A binder for this site has to cover exposed aromatic and aliphatic side chains without stranding the polar and charged groups that lie among them. The surface is assembled from strands, short helices and loops of a ribonucleases P/MRP subunit Pop8-like domain-containing protein from Strophariaceae. All structures and changes in binding described here are predictions, not measurements.

Target sequence: MQTTFLKAENFYFRLKVAPPTKNDLAIRKTIADALSQSFGQTSAATFLDILWTSEDGKECVIRVQRGDATKVAAALASWKELPRLSVSNESAFLPSILPTNGGL

Starting design, an 88-residue minibinder: SDEELDELVKSFFKELERIVDGKIGKMDNSNPNSKDQKKLLRVMARTIKEEVRSPRRKVKKEHDPDKRRELVESFRAHLPKYLRPLRQ

Predicted starting complex, target first:
């Protein structure tokens, strides 16, 4: 048995959303479409949790499985349609995606 | 032991909530973003608790007493890492 928390099983992205999109289903559909466009239709079923969406719809935090992190990042980077989803922070360690001082 | 592990996790959850409640209590309510930031801190605390529960279950399923003790000590060593960024 390896170390304790053994191995991170999840990965987190903080995303900027433009134009603002507060509807979680719309964000989920956008991510699924981005995955389908880059990696084929079966990739649209990649596990995705939307943990938080800001009230103004300009940001969200999502969770994926660690093994999917590179695929999701590549799909978002290649996505050229609206809403645009830009990765502002990413980590397997959730506290790392919070701003250090300014965001709390 | 299971009792030792449960106390470790209970103490960690209590300290996590104390830190989060303290940060929320210090927020400037005149800032229009404070409601969002309070919600994000609450979501983060809940998510950290979820991340701790999975390895706790794995430790409880370990039947080898020596291996289980190693897992508990590793657990004790790593939980503070979650709190350090939040204390700033």
């Amino acid at each position: 048995m390896q170390t304790t928390f053994l191995k991170a099983e999840n990965f987190y992205f903080r995303l900027k959303v433009a134009p603002p999109t507060k509807n979680d289903l719309a964000i989920r559909k956008t991510i699924a479409d981005a995955l389908s466009q880059s990696f084929g239709q079966t990739s649209a079923a990649t596990f995705l949790d939307i943990l938080w969406t800001s009230e103004d719809g300009k940001e969200c935090v999502i969770r994926v499985q660690r093994g999917d992190a590179t695929k999701v990042a590549a799909a978002l980077a290649s996505w050229k349609e609206l809403p645009r989803l830009s990765v502002s922070n990413e980590s397997a360690f959730l506290p790392s995606i919070l701003p250090t001082n300014g965001g709390l | 032991s299971d009792e030792e592990l449960d106390e470790l996790v209970k103490s960690f959850f209590k300290e996590l909530e104390r830190i989060v409640d303290g940060k929320i209590g210090k927020m400037d309510n005149s800032n229009p973003n404070s409601k969002d930031q309070k919600k994000l801190l609450r979501v983060m605390a809940r998510t950290i608790k979820e991340e701790v529960r999975s390895p706790r279950r794995k430790v409880k399923k370990e039947h080898d007493p020596d291996k289980r003790r190693e897992l508990v000590e590793s657990f004790r060593a790593h939980l503070p890492k979650y709190l350090r960024p939040l204390r700033q």

The binder meets the target mainly through its helices 2 and 3. Each variant is built on and compared with the working design, the best one so far. Substitutions are always in the binder, and target residues are labelled as such.

## Variant 1: K23->Q

When K23->Q is applied, predicted binding should persist essentially unchanged. K23, in helix 1, only grazes target L104, and the glutamine finds no lasting partner. A side chain this peripheral probably contributes little, charged or neutral. The starting design is retained.

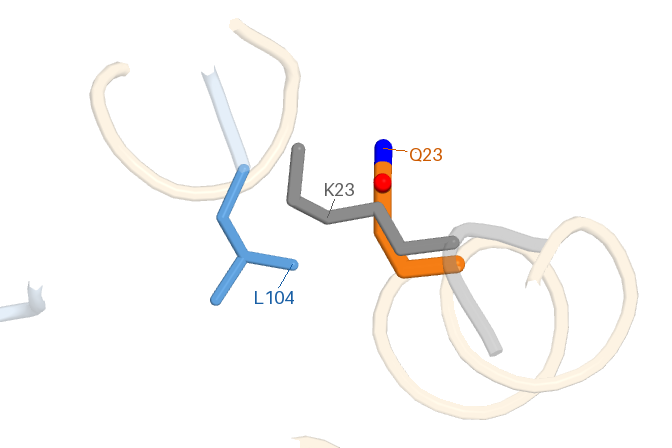
K23->Q beside target L104, with the old side chain in gray, the new one in orange and the target in blue. In every panel, a dashed line is a polar contact in that particular model; a bond that most other predictions lack is treated as absent in the text.

## Variant 2: S74->E

Taken on its own, S74->E appears to favor binding in the model. The serine in helix 3 scarcely reaches target T3, whereas the longer glutamate hydrogen-bonds to it and lies against target F5. Binder K58 and V59 also settle onto that ring, and binder E51 gains a hydrogen bond to target N10. The extra reach plausibly helps secure the target's N-terminal segment. This becomes the working design.

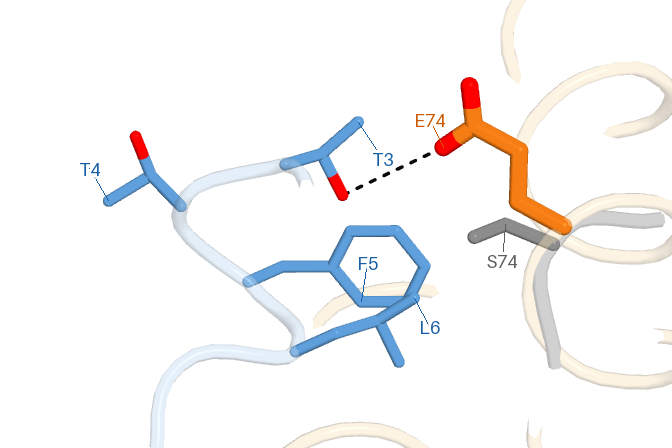
S74->E with target T3, T4, F5 and L6.

## Variant 3: E51->W/L71->Y

When E51->W/L71->Y is introduced into the working design, predicted binding declines sharply. In helix 2, E51 hydrogen-bonds to target N10 and Y12; tryptophan gives up those bonds and rests on target L6. In helix 3, tyrosine keeps little of the leucine's contact with target F5. Either loss could matter, and both substitutions are discarded.

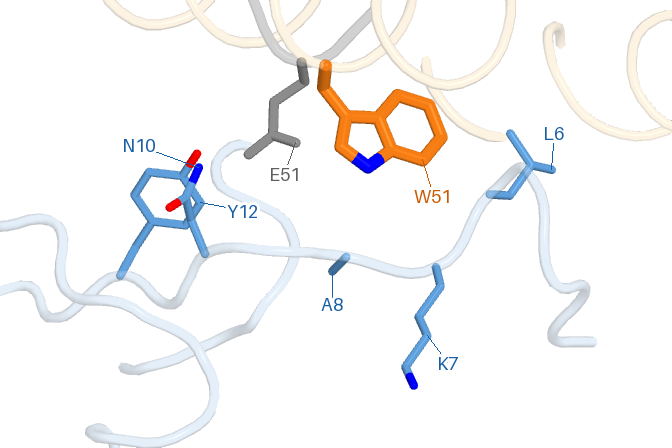
E51->W with target L6, K7, A8, N10 and Y12.

## Variant 4: T47->V/K81->R/P85->A

The T47->V/K81->R/P85->A variant shows roughly unchanged predicted binding. Valine in helix 2 keeps the threonine's contacts with target Y12 and L94 and adds target L51. In helix 3, R81 and A85 both come to lie against target F93. However, binder E51 loses its bond to target N10, and binder K58 leaves target F5. Gains and losses may cancel, and the set is not adopted.

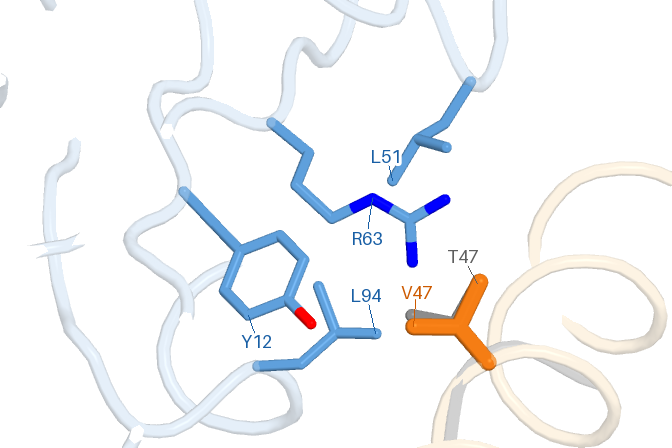
T47->V among target Y12, L51, R63 and L94.

## Variant 5: E51->M

For E51->M, the computed verdict is strongly detrimental. Methionine cannot replace the carboxylate's hydrogen bonds to target N10 and Y12, and it turns to target F93. Further along helix 2, binder S54 and K58 both lose their polar links to target E9. Since nothing else is substituted, the glutamate appears to hold this stretch of helix in register. E51 stays.

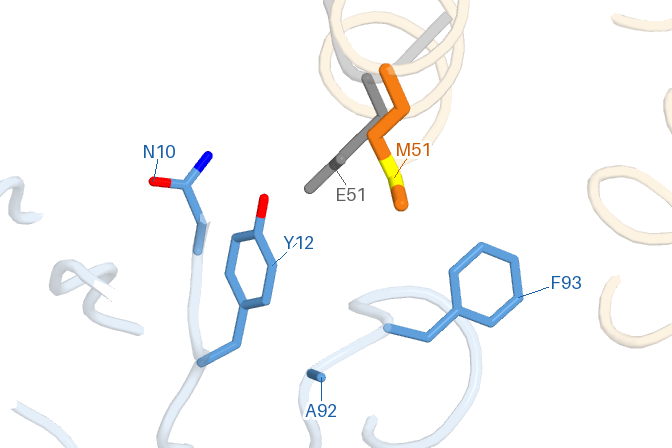
E51->M with target N10, Y12, A92 and F93.

## Variant 6: D36->V/L40->W/K58->V

Per the model, D36->V/L40->W/K58->V probably impairs recognition of the target severely. All three positions are in helix 2. In the working design, D36 sits against target W52, S54 and E55, L40 covers target W52 and L98, and K58 forms a salt bridge with target E9. The variant cannot be placed reliably on the target, so its contacts are unknown and no single substitution can be blamed. It is dropped.

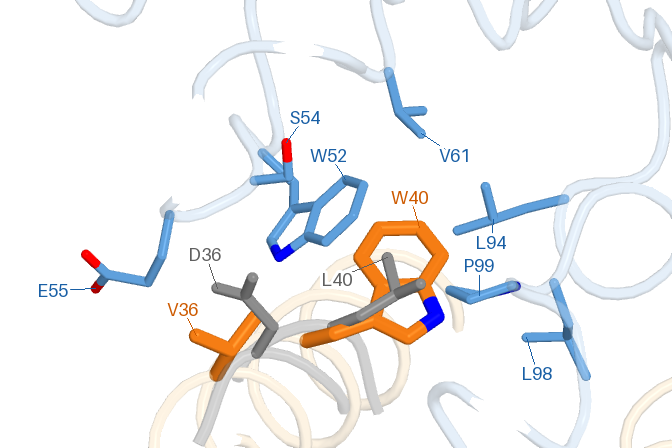
L40->W and D36->V near target W52, S54, E55, L94 and L98.

## Variant 7: D36->A/Y82->F

With D36->A/Y82->F applied, predicted binding should weaken greatly. D36 hydrogen-bonds to the backbone of target E55, despite lying near that residue's negative charge. Alanine loses this bond and keeps only a glancing contact with target W52. In helix 3, phenylalanine retains target F93 but loses target P95. The missing aspartate is the likelier cause, though it is not isolated. Neither change is kept.

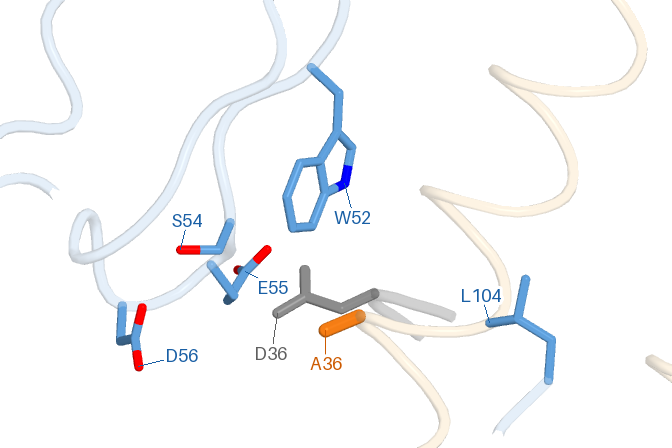
D36->A with target W52, S54, E55 and D56.

## Variant 8: Q37->K/K39->Y

Taken as a pair, Q37->K/K39->Y appears to be binding-neutral in the prediction. Both sit early in helix 2. K37 keeps the glutamine's contact with target L104 and extends to target G103, while Y39 leans on target W52 as the lysine did. The new side chains seem to do much the same job as the old, and the working design stands.

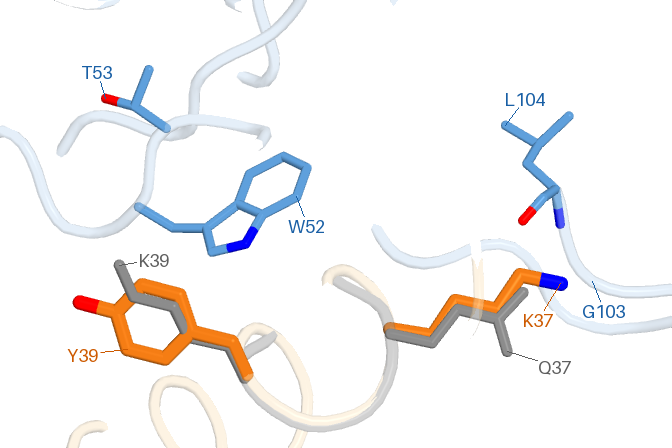
Q37->K/K39->Y with target W52, T53, G103 and L104.

## Variant 9: E51->L

When E51->L enters the working design, modelled binding falls steeply. Like methionine, leucine abandons target N10 and Y12 for target F93, and the links from binder S54 and K58 to target E9 disappear. Binder M44 also leaves target L94. A second hydrophobic side chain with the same result suggests that nonpolar contact cannot repay the lost hydrogen bonding. The substitution is rejected.

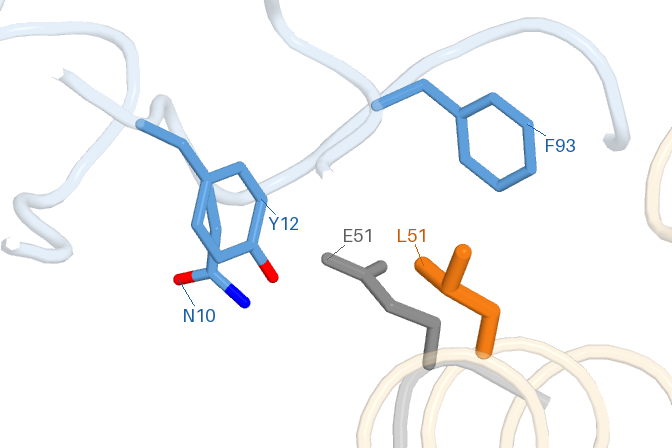
E51->L with target N10, Y12 and F93.

## Variant 10: T47->V/S54->Y/V59->L

The T47->V/S54->Y/V59->L variant shows reduced predicted binding. V47 and L59 keep their predecessors' partners, target Y12 and L94 for the first and target F5 for the second. Tyrosine, however, merely rests against target E9 where serine hydrogen-bonded to it, and binder K58 loses its salt bridge there. The E51 bond to target N10 and the E74 contact with target F5 also go. Bulk at binder position 54 may be responsible, but all three changes are set aside together.

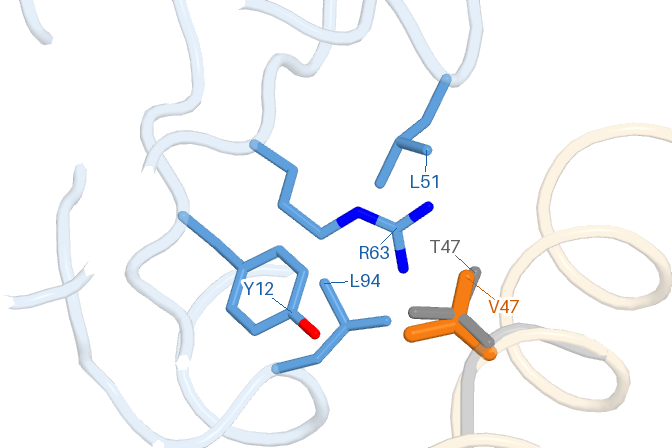
T47->V with target Y12, L51, R63 and L94.

## Variant 11: D36->R/L40->W/H78->L

The model's verdict on D36->R/L40->W/H78->L is highly detrimental. R36 hydrogen-bonds to target T53 and the neighboring backbone, W40 spreads across target D24 and I50 through T53, and position 78 in helix 3 trades target L6 for F93. These contacts come with a shifted pose, in which binder K39, T47 and K58 lose target W52, Y12 and E9, respectively. The larger side chains probably displace helix 2 at a cost exceeding their local gains. The variant is discarded.

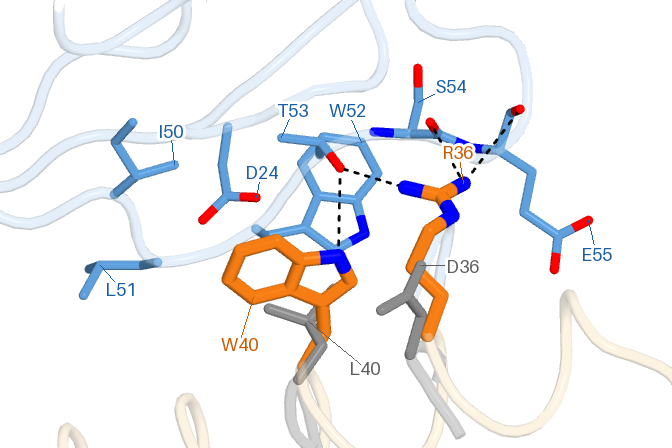
D36->R/L40->W with target D24 and I50 through E55, the old binder overlaid on the new pose.

## Variant 12: K39->T/E51->N

According to the model, K39->T/E51->N probably impairs recognition. Threonine swaps the lysine's packing on target W52 for a hydrogen bond. Asparagine still bonds to target Y12 but not N10, while binder S54 loses target E9 and binder K58 and V59 lose target F5. The decline is milder than with hydrophobic residues at 51, consistent with a polar group preserving part of the glutamate's role, though T39 complicates the comparison. Neither is kept.

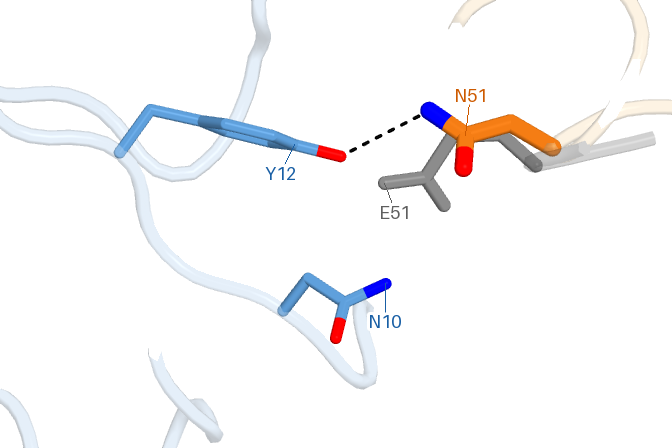
E51->N with target N10 and Y12.

## Variant 13: K39->R/L71->M/K81->R

When K39->R/L71->M/K81->R is applied, predicted binding should strengthen. R39 stays against target W52 and adds a hydrogen bond to the backbone of target T53. M71 maintains contact with target F5, and R81 lies on target F93, which the lysine only brushed. Arginine's flat guanidinium group suits both aromatic surfaces and backbone carbonyls, which may explain the gain, although credit cannot be divided. All three enter the working design.

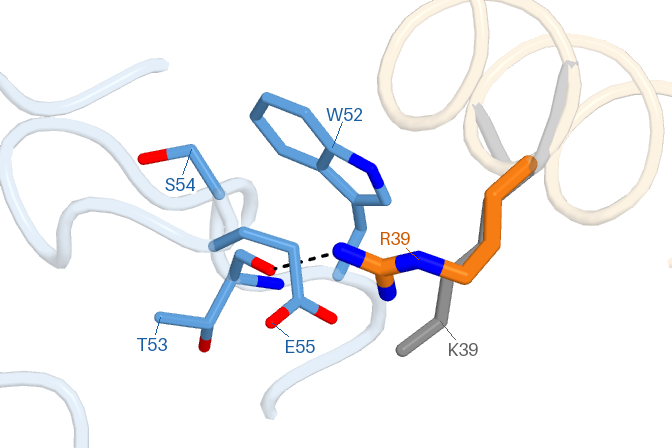
K39->R with target W52, T53, S54 and E55.

## Variant 14: T47->V

By itself, T47->V appears binding-neutral in the model. Valine again adds target L51 to the contacts with target Y12 and L94. Elsewhere, binder R46 approaches the like-charged target R63, and binder Q37 loses a hydrogen bond to the backbone of target G103. The position seems to need a small branched shape more than a hydroxyl. T47 remains.

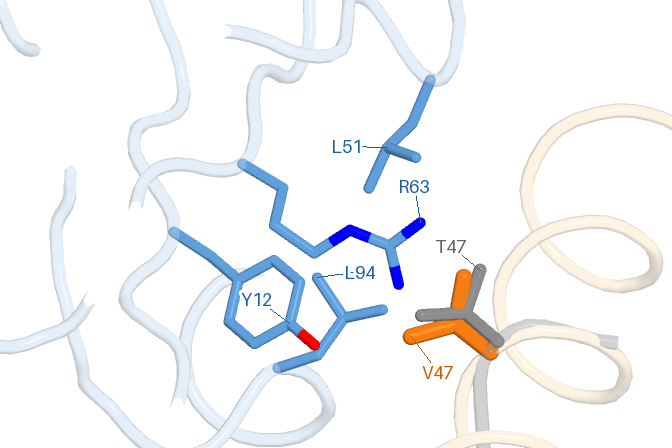
T47->V beside target Y12, L51, R63 and L94.

## Variant 15: M44->I/P85->A

When M44->I/P85->A is introduced into the working design, predicted binding improves. I44 in helix 2 meets the same target L94 and L98 as methionine, and A85 adds target F93 to the proline's contact with target P95. Meanwhile, binder Q37 leaves the target's tail and binder E51 loses target N10, so the contacts alone do not explain the gain. A less flexible side chain at 44 or a more regular helix at 85 might contribute. Both are carried forward.

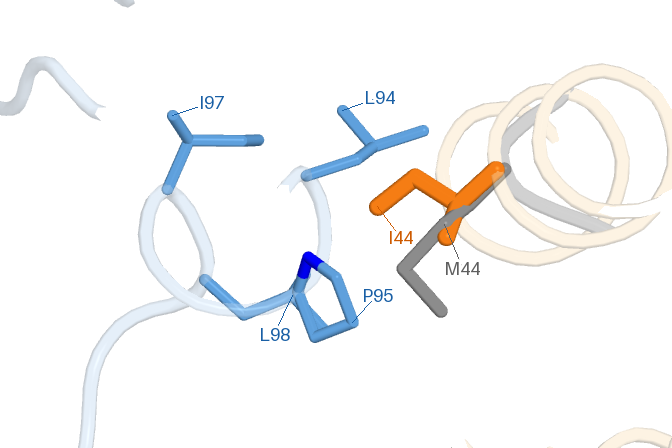
M44->I with target L94, P95, I97 and L98.

## Variant 16: E51->R/E74->K/F75->Q

The E51->R/E74->K/F75->Q variant shows greatly reduced binding in the prediction. R51 loses target Y12 and only skims target A8, E9 and N10. In helix 3, K74 gives up target T3 and F5, and Q75 loses the phenylalanine's contacts with target F5 and L6. Two charge reversals and a lost ring appear to loosen adjoining parts of the interface at once. None is retained.

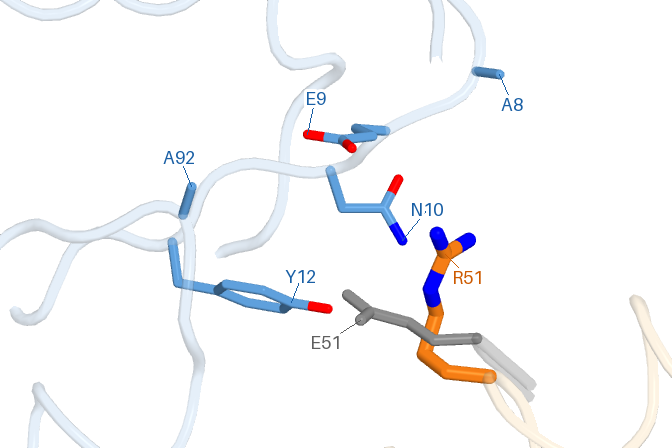
E51->R with target A8, E9, N10, Y12 and A92.

## Variant 17: R56->L/Y82->F

For R56->L/Y82->F, the computed verdict is inconsequential. Position 56 in helix 2 has no stable target partner as either residue. F82 covers target F93 and P95 just as tyrosine does, suggesting that the hydroxyl is dispensable and pointing further toward D36->A as the trouble in variant 7. Binder E51 regains target N10 while binder F75 loses target L6. The working design is unchanged.

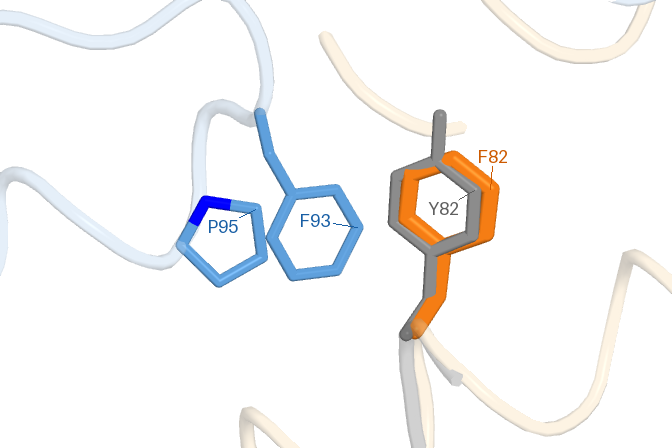
Y82->F against target F93 and P95.

## Variant 18: E51->D/K58->E/F75->Y

Per the model, E51->D/K58->E/F75->Y probably impairs recognition of the target. Aspartate preserves the hydrogen bond to target Y12 but, being shorter, no longer lies against its ring. E58 pairs with target K7 at the expense of target E9 and F5, and Y75 keeps target F5 but loses L6. Each substitution sheds some packing, so the decline may be shared. The set is not adopted.

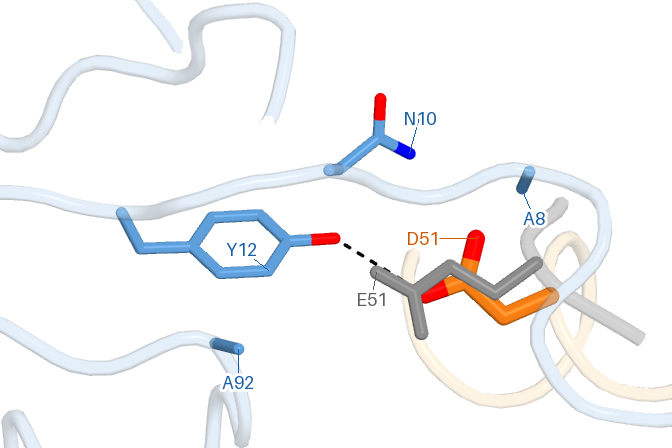
E51->D with target A8, N10, Y12 and A92.

## What the predictions favor

The best design overall is variant 15, which carries K39->R/M44->I/L71->M/S74->E/K81->R/P85->A. It is predicted to bind far better than the starting design, with a confidently modelled interface.

Final sequence: SDEELDELVKSFFKELERIVDGKIGKMDNSNPNSKDQKRLLRVIARTIKEEVRSPRRKVKKEHDPDKRREMVEEFRAHLPRYLRALRQ

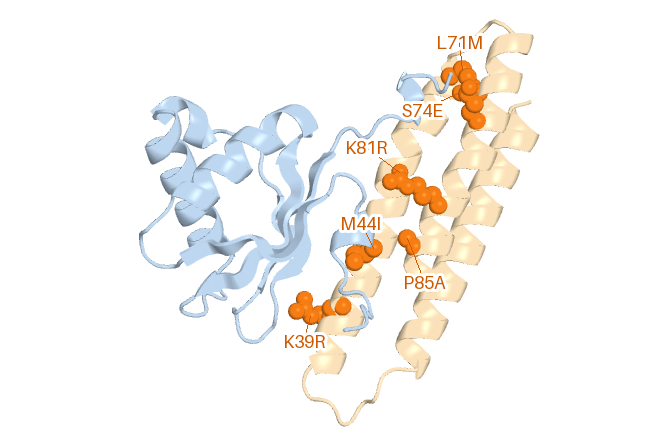
The final complex, with the target in pale blue, the binder in pale orange and the side chains that differ from the start as orange spheres.

The predictions most clearly favor glutamate at binder position 51, where it can both hydrogen-bond to target Y12 and lie against it. Its bond to target N10 seems optional. Nearby, the favored design has a small hydroxyl at 54 and lysine at 58 for target E9, and glutamate at 50 for target R63. Earlier in helix 2, it places aspartate at 36 against the backbone of target E55 and arginine at 39 beside target W52. Aliphatic residues at 40, 43 and 44, with threonine or valine at 47, cover target L51, W52, L94 and L98.

In helix 3, glutamate is favored over serine at 74, where it reaches target T3 and F5. Binder M71, F75 and H78 cover target F5 and L6, while R81, an aromatic ring at 82 and A85 cover target F93 and P95.

The clearest thing to avoid is a hydrophobic residue at 51. Replacing D36, placing bulky rings at 40 or 54, and reversing charges at 51, 58 or 74 also look unfavorable, though these are seen only in combinations. Across the variants, the model favors modest extensions that preserve the polar anchors and the pose over extra contact gained by disturbing them.